Target, the Thoeris protein ThsB TIR-like domain-containing protein from Phocaeicola: MAKKKVYVCFDYDRDKHYKYLMEAWNANPNFEFLFNDKSPREIQSYNISVIKSCLTKKIKEANYTVVLAGKDANKLHKDAEKIGYKNWQNFEVAQSVENGNKLIVVNLPDSTDAPDECYGHGAIWAGKYSQENIIKGLDEAAKK

Starting binder, a nanobody: EVQLVESGGGLVQAGGSLRLSCVASGIMSANSETAWYRQPPGNERDWVATIYGAVILYADSVKGRFTVSRDNAKNTLYLQMNSLEPEDTATYYCWDDDNWIWGQGTLVTVSS

Here is the predicted structure of the unmutated complex.
């Protein structure tokens, strides 16, 4: 059975450990979680267009985007003007919307914020970060 | 109802060691996702380490110096902190993702 592909969007500087935790969750037969192979820092380029292309390529592989909303969800990046968004997580959400990905948003510990780009696009607000809530949110999104 | 109580904090000289404990007052699942965080004075609370089953993850700043472990029979999560530095000064909190709760914290002060 082919798994539905889910791009996972988080702030790499603060929240990258969630990548490894979610990879360990591999008990759900219906969903495959996709992560960028490299953070913006790891792409080893000062060219904003190259970074955008790398991030967008992985987003386009998915039909769903799970947003892990942490404390830095709207923290202004030093290159925000060149990015065209407050930060890279907001860019990724905007690209997910442009690609038609359905959005599922969960809050990480100590966070009540979410990337601004999550609003106004019919996102499923699935509550607290947990495997149960993320799967419930994905199932709800799949019915839309 | 689950509550978390941290202990083991105190004053220690640089280079020293401390062992923190986090005791759960309810049932902590062997597969629960549990973690240590710390809040340096005047700063935000930052992730330190997580244990989830056989998966153990550390923040880069503590890797090789700190070790997390769990004793399921005692419902206790441990943080062994070695080679402590003044930058490790913080209030350390236990976090349980299954119940979405924080402990009250235990203060660690590392003097130079």
């Amino acid at each position: 059975m082919a798994k539905k592909k889910v791009y996972v969007c988080f702030d790499y500087d603060r929240d990258k450990h969630y990548k490894y935790l979610m990879e360990a969750w591999n008990a759900n037969p219906n969903f495959e979680f996709l992560f960028n192979d490299k953070s913006p820092r790891e792409i080893q380029s000062y060219n904003i267009s190259v970074i955008k292309s790398c991030l967008t390529k992985k987003i386009k592989e998915a039909n769903y985007t799970v947003v892990l909303a942490g404390k830095d969800a709207n923290k202004l990046h030093k290159d925000a003007e060149k990015i065209g968004y407050k930060n890279w997580q907001n860019f990724e959400v905007a690209q997910s919307v442009e690609n038609g990905n359905k959005l599922i948003v969960v809050n990480l510990p100590d966070s009540t914020d979410a990337p601004d780009e999550c609003y106004g696009h019919g996102a499923i607000w699935a509550g607290k970060y947990s495997q149960e809530n993320i799967i419930k949110g994905l199932d709800e999104a799949a019915k839309k | 109802e689950v509550q978390l109580v941290e202990s083991g904090g105190g004053l220690v000289q640089a280079g020293g060691s401390l062992r923190l404990s986090c005791v759960a007052s309810g049932i902590m699942s062997a597969n629960s996702e549990t973690a240590w965080y710390r809040q340096p004075p005047g700063n935000e609370r930052d992730w330190v380490a997580t244990i989830y089953g056989a998966v153990i993850l550390y923040a880069d700043s503590v890797k090789g110096r700190f070790t997390v472990s769990r004793d399921n029979a005692k419902n206790t999560l441990y943080l062994q902190m070695n080679s402590l530095e003044p930058e490790d000064t913080a209030t350390y909190y236990c976090w349980d993702d299954d119940n979405w709760i924080w402990g009250q914290g235990t203060l660690v002060t590392v003097s130079s």

The site on the target combines a helical stretch (His17, Tyr18, Tyr20, Leu21, Ala24) and neighboring Trp25 with loops carrying Leu108, Pro109, Lys128 and Tyr129. The binder's CDR1 and CDR2 face the helix, its CDR3 meets the loops, and its framework reaches charged target residues such as Arg14 and Asp110. Numbering is sequential along each chain, with no antibody scheme.

All structures and binding effects here are computed rather than measured. Each design is compared with the working design, the best so far, which at first is the starting binder.

## Design 1

By your best estimate, do the replacements Glu33 to Leu and Trp95 to His strengthen, weaken or preserve binding?

Result: They weaken it greatly, by this estimate. In the starting binder, Glu33 in CDR1 rests against the target's Leu21, and Trp95 in CDR3 against its Pro109. The variant cannot be placed reliably, so its contacts are unknown. It is dropped.

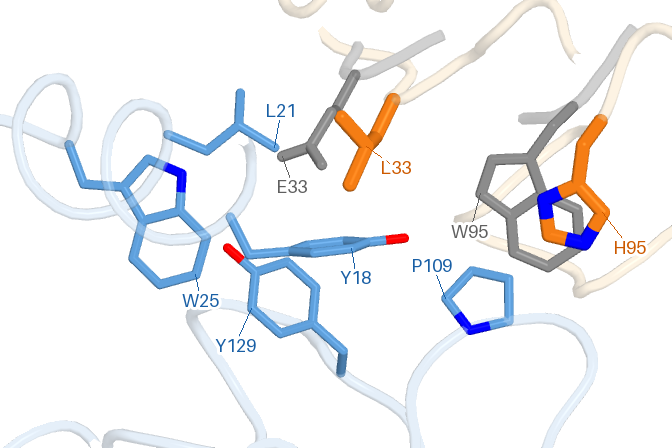
Glu33 to Leu and Trp95 to His near target Leu21 and Pro109, with old side chains gray, new ones orange and target residues blue. In every panel, a dashed line is a polar contact in that particular model; some don't hold up in repeat predictions, and the text doesn't count them.

## Design 2

What is the binding outcome of Glu33 to Pro with Trp95 to Ile?

Result: A large predicted reduction. No dependable pose emerges. Proline restricts the CDR1 backbone, and isoleucine lacks the flat ring that tryptophan lays against the target's Pro109. Either could be responsible, and neither is kept.

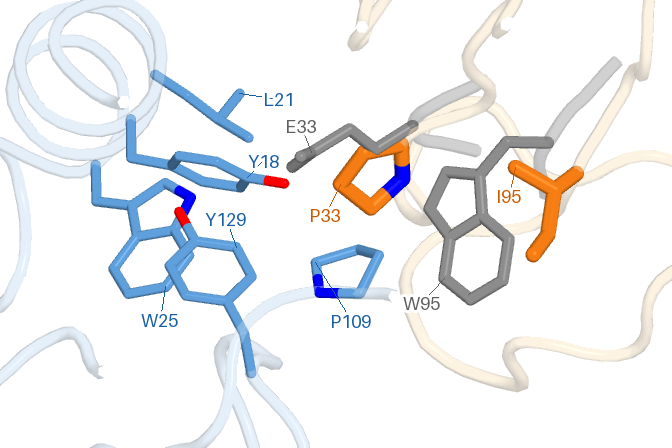
Glu33 to Pro and Trp95 to Ile, with target Leu21, Trp25 and Pro109.

## Design 3

How would binding shift if the binder took on Val55 to Leu and Asp97 to Gln?

Result: It would probably strengthen greatly. In CDR2, Val55 only grazes the target's Ala24, whereas the longer leucine reaches its Leu21. In CDR3, Gln97 keeps aspartate's contact with target Tyr129 and adds a hydrogen bond to that residue's backbone. Better hydrophobic coverage and a longer, neutral hydrogen-bonding side chain may both help. This becomes the working design.

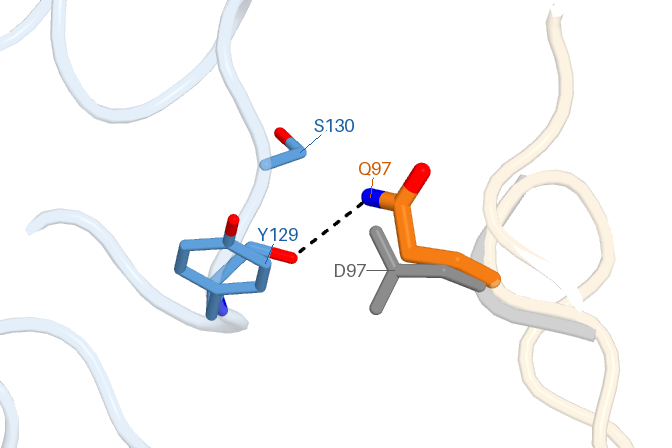
Asp97 to Gln beside target Tyr129 and Ser130.

## Design 4

Would Glu33 to Phe, Thr50 to Asn and Leu57 to Phe compromise the binder's hold?

Result: Yes, likely severely. In the working design, all three positions touch the target's Leu21. Binder Glu33 also hydrogen-bonds to target Tyr129, and Leu57 in CDR2 lies against target His17 and Tyr20. The variant's placement is uncertain, but phenylalanine cannot make glutamate's bond, and added rings may crowd the helix. The design is set aside.

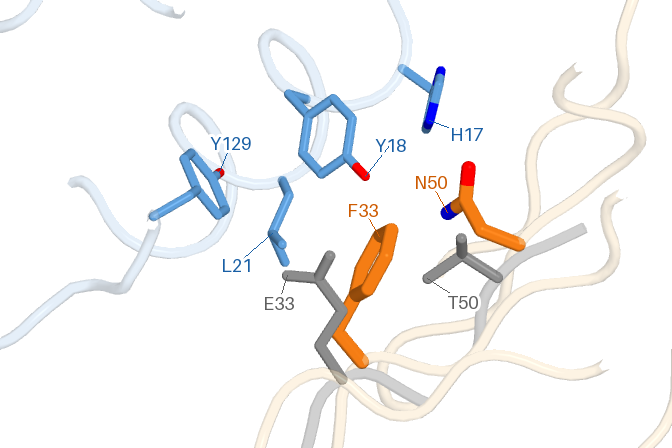
Glu33 to Phe and Thr50 to Asn, with target His17, Leu21 and Tyr129.

## Design 5

Does the variant with Tyr52 to Met and Trp95 to Phe bind more tightly than the working design?

Result: No, predicted binding is weaker. Tyr52 in CDR2 covers the target's Leu21, Ala24 and Trp25, while methionine retains only Trp25. Phe95 still meets target Pro109, now joined by binder Tyr37, and a close approach between like charges (binder Glu44, target Asp72) disappears. Reduced coverage from the slimmer side chains may outweigh those gains. Neither replacement stays.

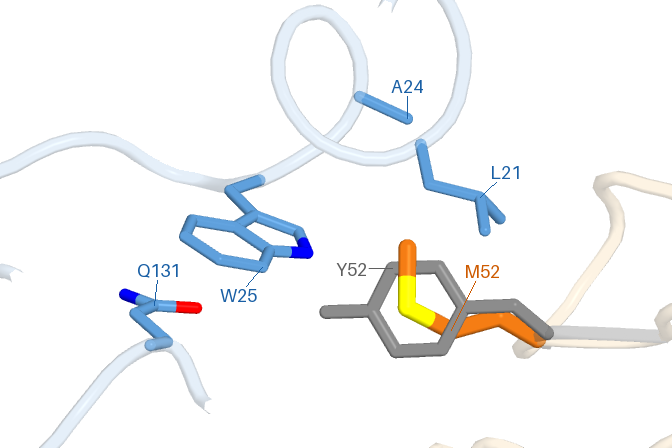
Tyr52 to Met near target Leu21, Ala24 and Trp25.

## Design 6

Is the variant with Met28 to Ile, Tyr52 to Arg and Gly53 to Arg an improvement over the working design?

Result: Yes, a predicted improvement. Arg52 gives up tyrosine's broad contact and merely brushes the target's Ala24, while binder positions 28 and 53 make no lasting contact before or after. The benefit may be indirect: binder Glu33 gains a hydrogen bond to target Trp25 and nestles against Tyr129. Binder Arg45 also moves its backbone hydrogen bond from target Lys71 to Arg14. All three replacements enter the working design.

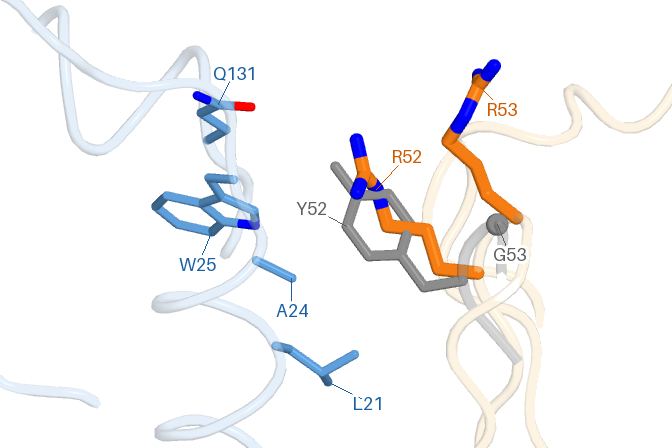
Tyr52 to Arg and Gly53 to Arg, with target Leu21, Ala24 and Trp25.

## Design 7

Would you estimate that Arg52 to Tyr with Gln97 to Gly strengthens, weakens or preserves binding?

Result: The pair weakens it, by this estimate. Tyr52 recovers the target's Leu21, Ala24 and Trp25, and binder Asp60 forms a salt bridge with target Lys16. However, glycine abandons glutamine's contacts with target Tyr129 and Ser130, and binder Glu33 loses its bond to Trp25. These losses plausibly outweigh the gains, and the working design stands.

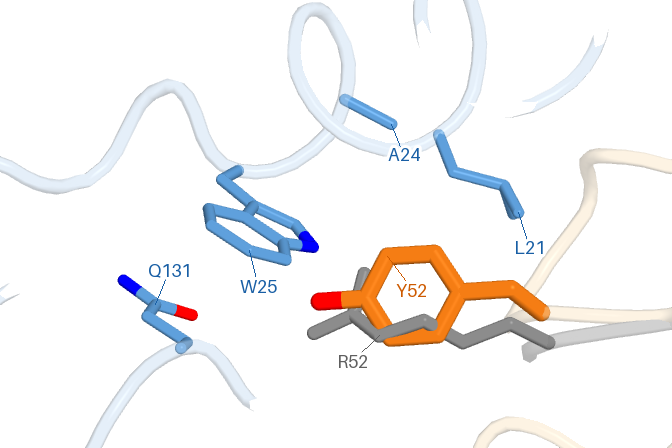
Arg52 to Tyr near target Leu21, Ala24 and Trp25.

## Design 8

What happens to binding with Leu57 to Arg and Gln97 to Lys?

Result: A large reduction is predicted, with no trustworthy pose. Arginine puts a charge where leucine fits against the target's His17, Tyr20 and Leu21. Lysine adds another where glutamine meets target Tyr129, next in sequence to the positive Lys128. Either charge may be poorly accommodated, and both are discarded.

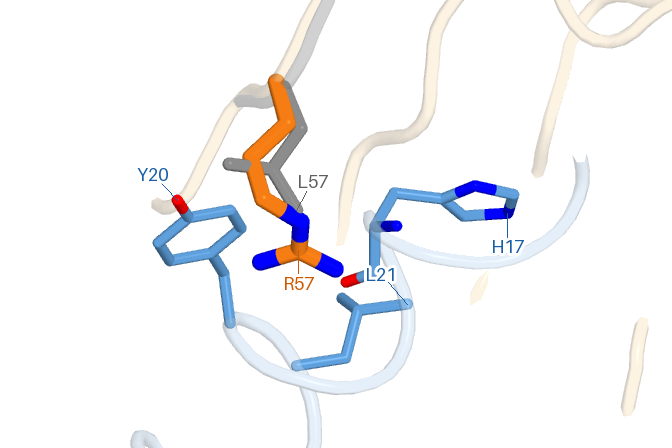
Leu57 to Arg, overlaid on the earlier design's pose, with target His17, Tyr20 and Leu21.

## Design 9

How would binding shift with Glu33 to Leu, Thr50 to Ser and Arg52 to Leu?

Result: It would likely weaken sharply. Leu33 still touches the target's Leu21 but cannot make glutamate's hydrogen bonds to Trp25 and Tyr129. Ser50, lacking threonine's methyl group, leaves target Leu21 and only skims His17. Leu52 trades a faint contact with target Ala24 for one with Trp25. Lost hydrogen bonds and thinner packing probably both matter. None is retained.

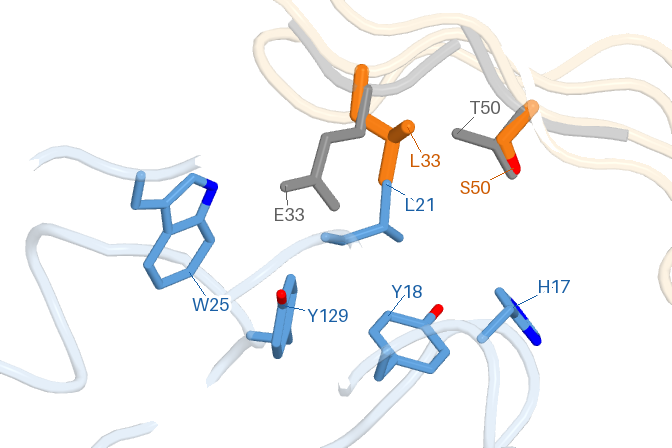
Glu33 to Leu and Thr50 to Ser, with target His17, Leu21, Trp25 and Tyr129.

## Design 10

Would Ser32 to Asn and Thr34 to Asn loosen the binder's hold?

Result: Yes, probably by a lot. Neither CDR1 position has a stable target contact before or after. Between them, however, binder Glu33 loses its hydrogen bond to target Trp25 and its packing against Tyr129. This suggests that the flanking residues help aim the glutamate. The working design keeps serine and threonine.

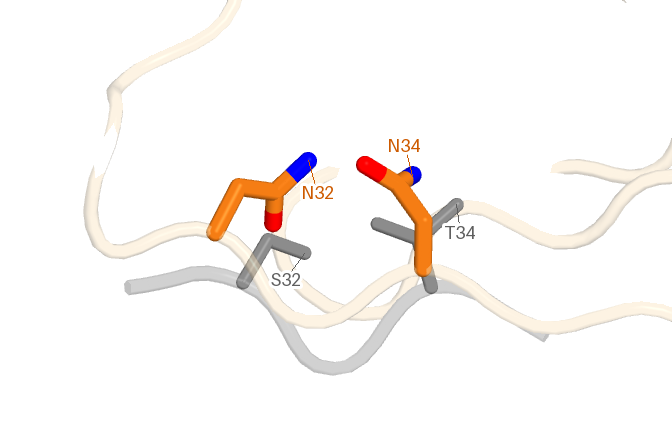
Ser32 to Asn and Thr34 to Asn, with no target residue close enough to be drawn.

## Design 11

Does the variant with Arg52 to Gly, Leu55 to Ile and Leu57 to Trp bind more tightly than the working design?

Result: No, predicted binding is far weaker. Both original leucines lie against the target's Leu21. Isoleucine branches closer to the backbone, tryptophan is much bulkier, and glycine makes CDR2 more flexible. The fit to the helix may suffer, but the pose is too uncertain to show how. The variant is dropped.

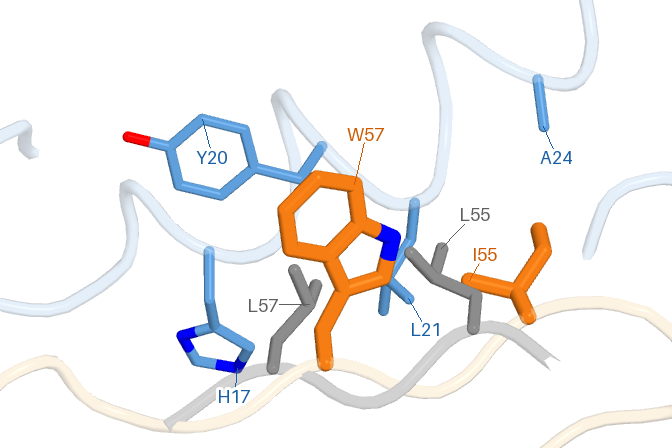
Leu57 to Trp and Leu55 to Ile, with target His17, Tyr20, Leu21 and Ala24.

## Design 12

Is the variant with Trp95 to Glu, Gln97 to Trp and Trp100 to Ala an improvement over the working design?

Result: No, it is predicted to be a large step backward, and it finds no reliable placement. Trp100 in CDR3 spans the target's Asn107, Leu108, Pro109, Lys128 and Tyr129, a surface alanine cannot cover. Glu95 brings charge to the nonpolar contact with target Pro109, and a new ring at binder position 97 does not appear to compensate. Nothing carries forward.

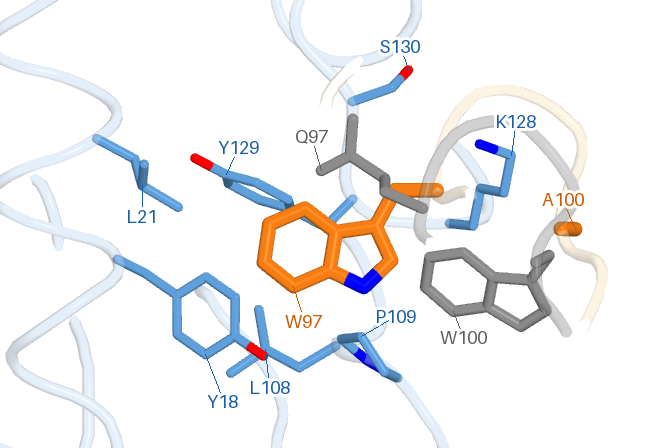
Gln97 to Trp and Trp100 to Ala, with target Leu108, Pro109, Lys128 and Tyr129.

## Design 13

By your estimate, do Arg52 to Thr, Trp95 to Glu and Trp100 to Leu strengthen, weaken or preserve binding?

Result: They weaken it greatly, by this estimate, leaving no credible pose. Arg52 has little direct contact to lose, so removing both rings around the target's Pro109 is the likelier cause. Leucine is hydrophobic but lacks tryptophan's breadth. The working design is unchanged.

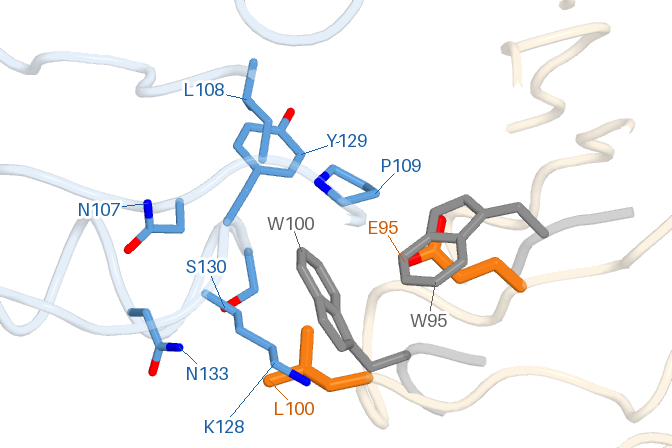
Trp100 to Leu and Trp95 to Glu, with target Leu108, Pro109 and Tyr129.

## Design 14

What is the binding outcome of Thr50 to His, Leu57 to Trp and Gln97 to Asn?

Result: A large predicted reduction. His50 still meets the target's Leu21, Trp57 exchanges target His17 for Ala24, and Asn97 hydrogen-bonds to the target's Tyr129 backbone. New hydrogen bonds also link binder Arg52 to target Gln131, and binder Trp102 to target Asp110. Yet binder Glu33 loses its contact with Leu21 and its bonds to Trp25 and Tyr129, perhaps displaced by the bulkier residues on the helix. The design is set aside.

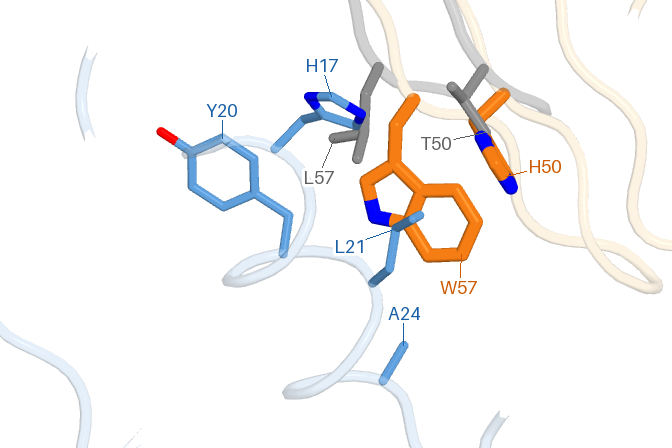
Leu57 to Trp and Thr50 to His, with target His17, Tyr20, Leu21 and Ala24.

## Design 15

How would binding shift if the binder took on Glu33 to Arg, Arg52 to Gln and Leu55 to Tyr?

Result: It would likely weaken greatly. Arginine reverses the charge at position 33 and cannot accept hydrogen bonds from the target's Trp25 and Tyr129 as glutamate does. Tyrosine may also be too large for leucine's place against target Leu21. With no dependable pose, both reasons remain conjecture. None of the replacements is kept.

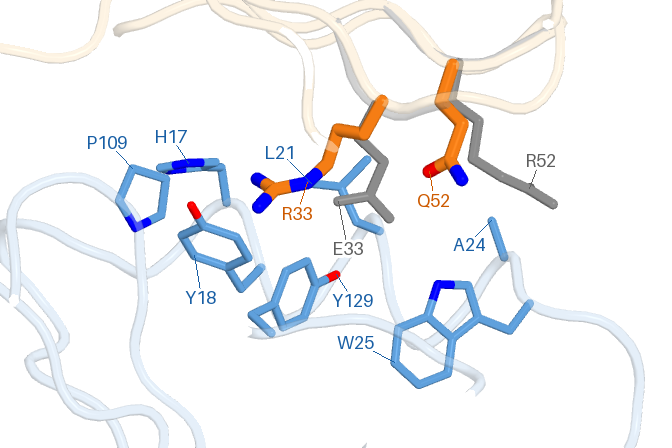
Glu33 to Arg and Arg52 to Gln, overlaid on the earlier design's pose, with target Leu21, Trp25 and Tyr129.

## Design 16

Would Arg52 to Phe, Ile56 to Thr and Asp98 to Val compromise the binder's hold?

Result: Unlikely; the hold would probably tighten. Phe52 covers the target's Leu21, Ala24 and Trp25, and unlike in the variant that restored tyrosine, binder Glu33 keeps its bond to Trp25. The backbone bond of binder Arg45 returns from target Arg14 to Lys71. Binder positions 56 and 98 stay clear of the target, so the ring is a plausible contributor, though its effect is not isolated. This becomes the working design.

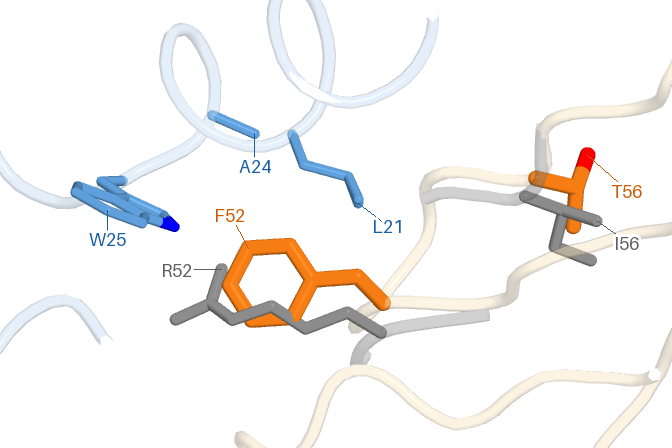
Arg52 to Phe and Ile56 to Thr, with target Leu21, Ala24 and Trp25.

## Design 17

Does the variant with Leu55 to Trp and Trp100 to Thr bind more tightly than the working design?

Result: No, predicted binding is far weaker, and the placement is unresolved. Threonine is probably too small to replace tryptophan across the target's Leu108, Pro109, Lys128 and Tyr129, while Trp55 may crowd target Leu21. Both are discarded.

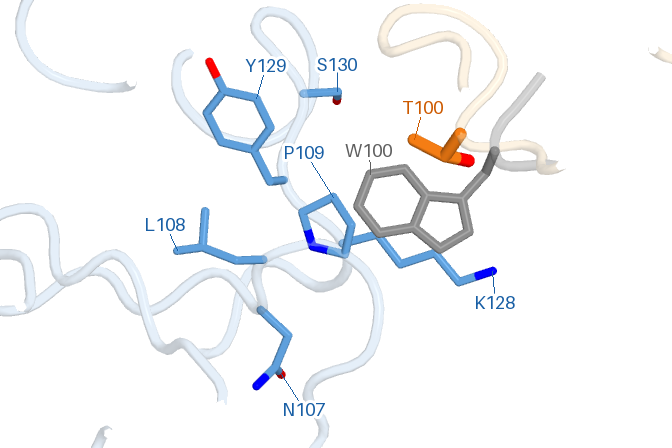
Trp100 to Thr, with target Leu108, Pro109, Lys128 and Tyr129.

## Design 18

Is the variant with Leu55 to Ile, Trp95 to Leu and Trp100 to Leu an improvement over the working design?

Result: No, it is a large predicted step backward, without a reliable pose. All three positions remain hydrophobic, but the rings against the target's Pro109 are gone and the side chain facing its Leu21 is reshaped. Size and shape seem to matter beyond hydrophobicity alone. The working design stands.

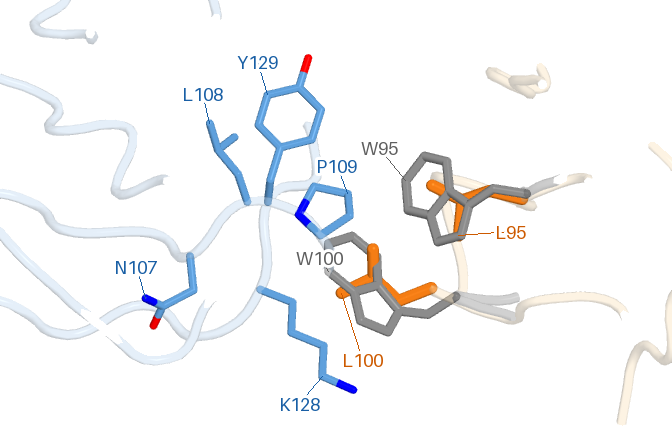
Trp100 to Leu and Trp95 to Leu, with target Leu108, Pro109 and Tyr129.

## What the predictions favor

Design 16 is the best overall, with a confidently modelled interface and far stronger predicted binding than the start. It carries Met28 to Ile, Tyr52 to Phe, Gly53 to Arg, Val55 to Leu, Ile56 to Thr, Asp97 to Gln and Asp98 to Val.

Final binder: EVQLVESGGGLVQAGGSLRLSCVASGIISANSETAWYRQPPGNERDWVATIFRALTLYADSVKGRFTVSRDNAKNTLYLQMNSLEPEDTATYYCWDQVNWIWGQGTLVTVSS

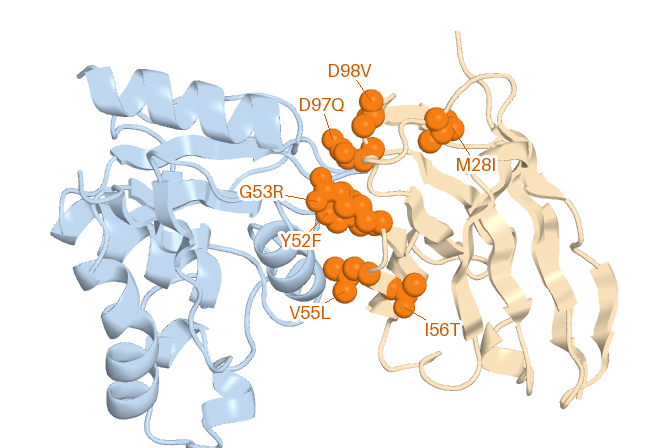
The whole final complex, with the target pale blue, the binder pale orange and side chains that differ from the start as orange spheres.

Every design changes several residues, so preferences at single positions are inferences. On the target's helix, the predictions favor a close, largely nonpolar fit around Leu21, supplied by binder Thr50, Leu55 and Leu57. Phe52 extends that cover to target Ala24 and Trp25, although arginine there also appears in an improved design.

Between helix and loops, they favor binder Glu33 as a hydrogen-bond acceptor for target Trp25 and Tyr129, with its neighbors Ser32 and Thr34 left intact. On the loops, they favor broad aromatic rings at binder positions 95 and 100 around target Pro109, and neutral, polar Gln97 against Tyr129. At the edge, the final model retains salt bridges from binder Arg45 to target Asp110 and from binder Asp46 to target Arg14, though neither position is varied.

The changes to avoid, by these predictions, are replacing or displacing binder Glu33, shrinking Trp95 or Trp100, and putting bulky rings at positions 55 or 57 or a positive charge at 57 or 97.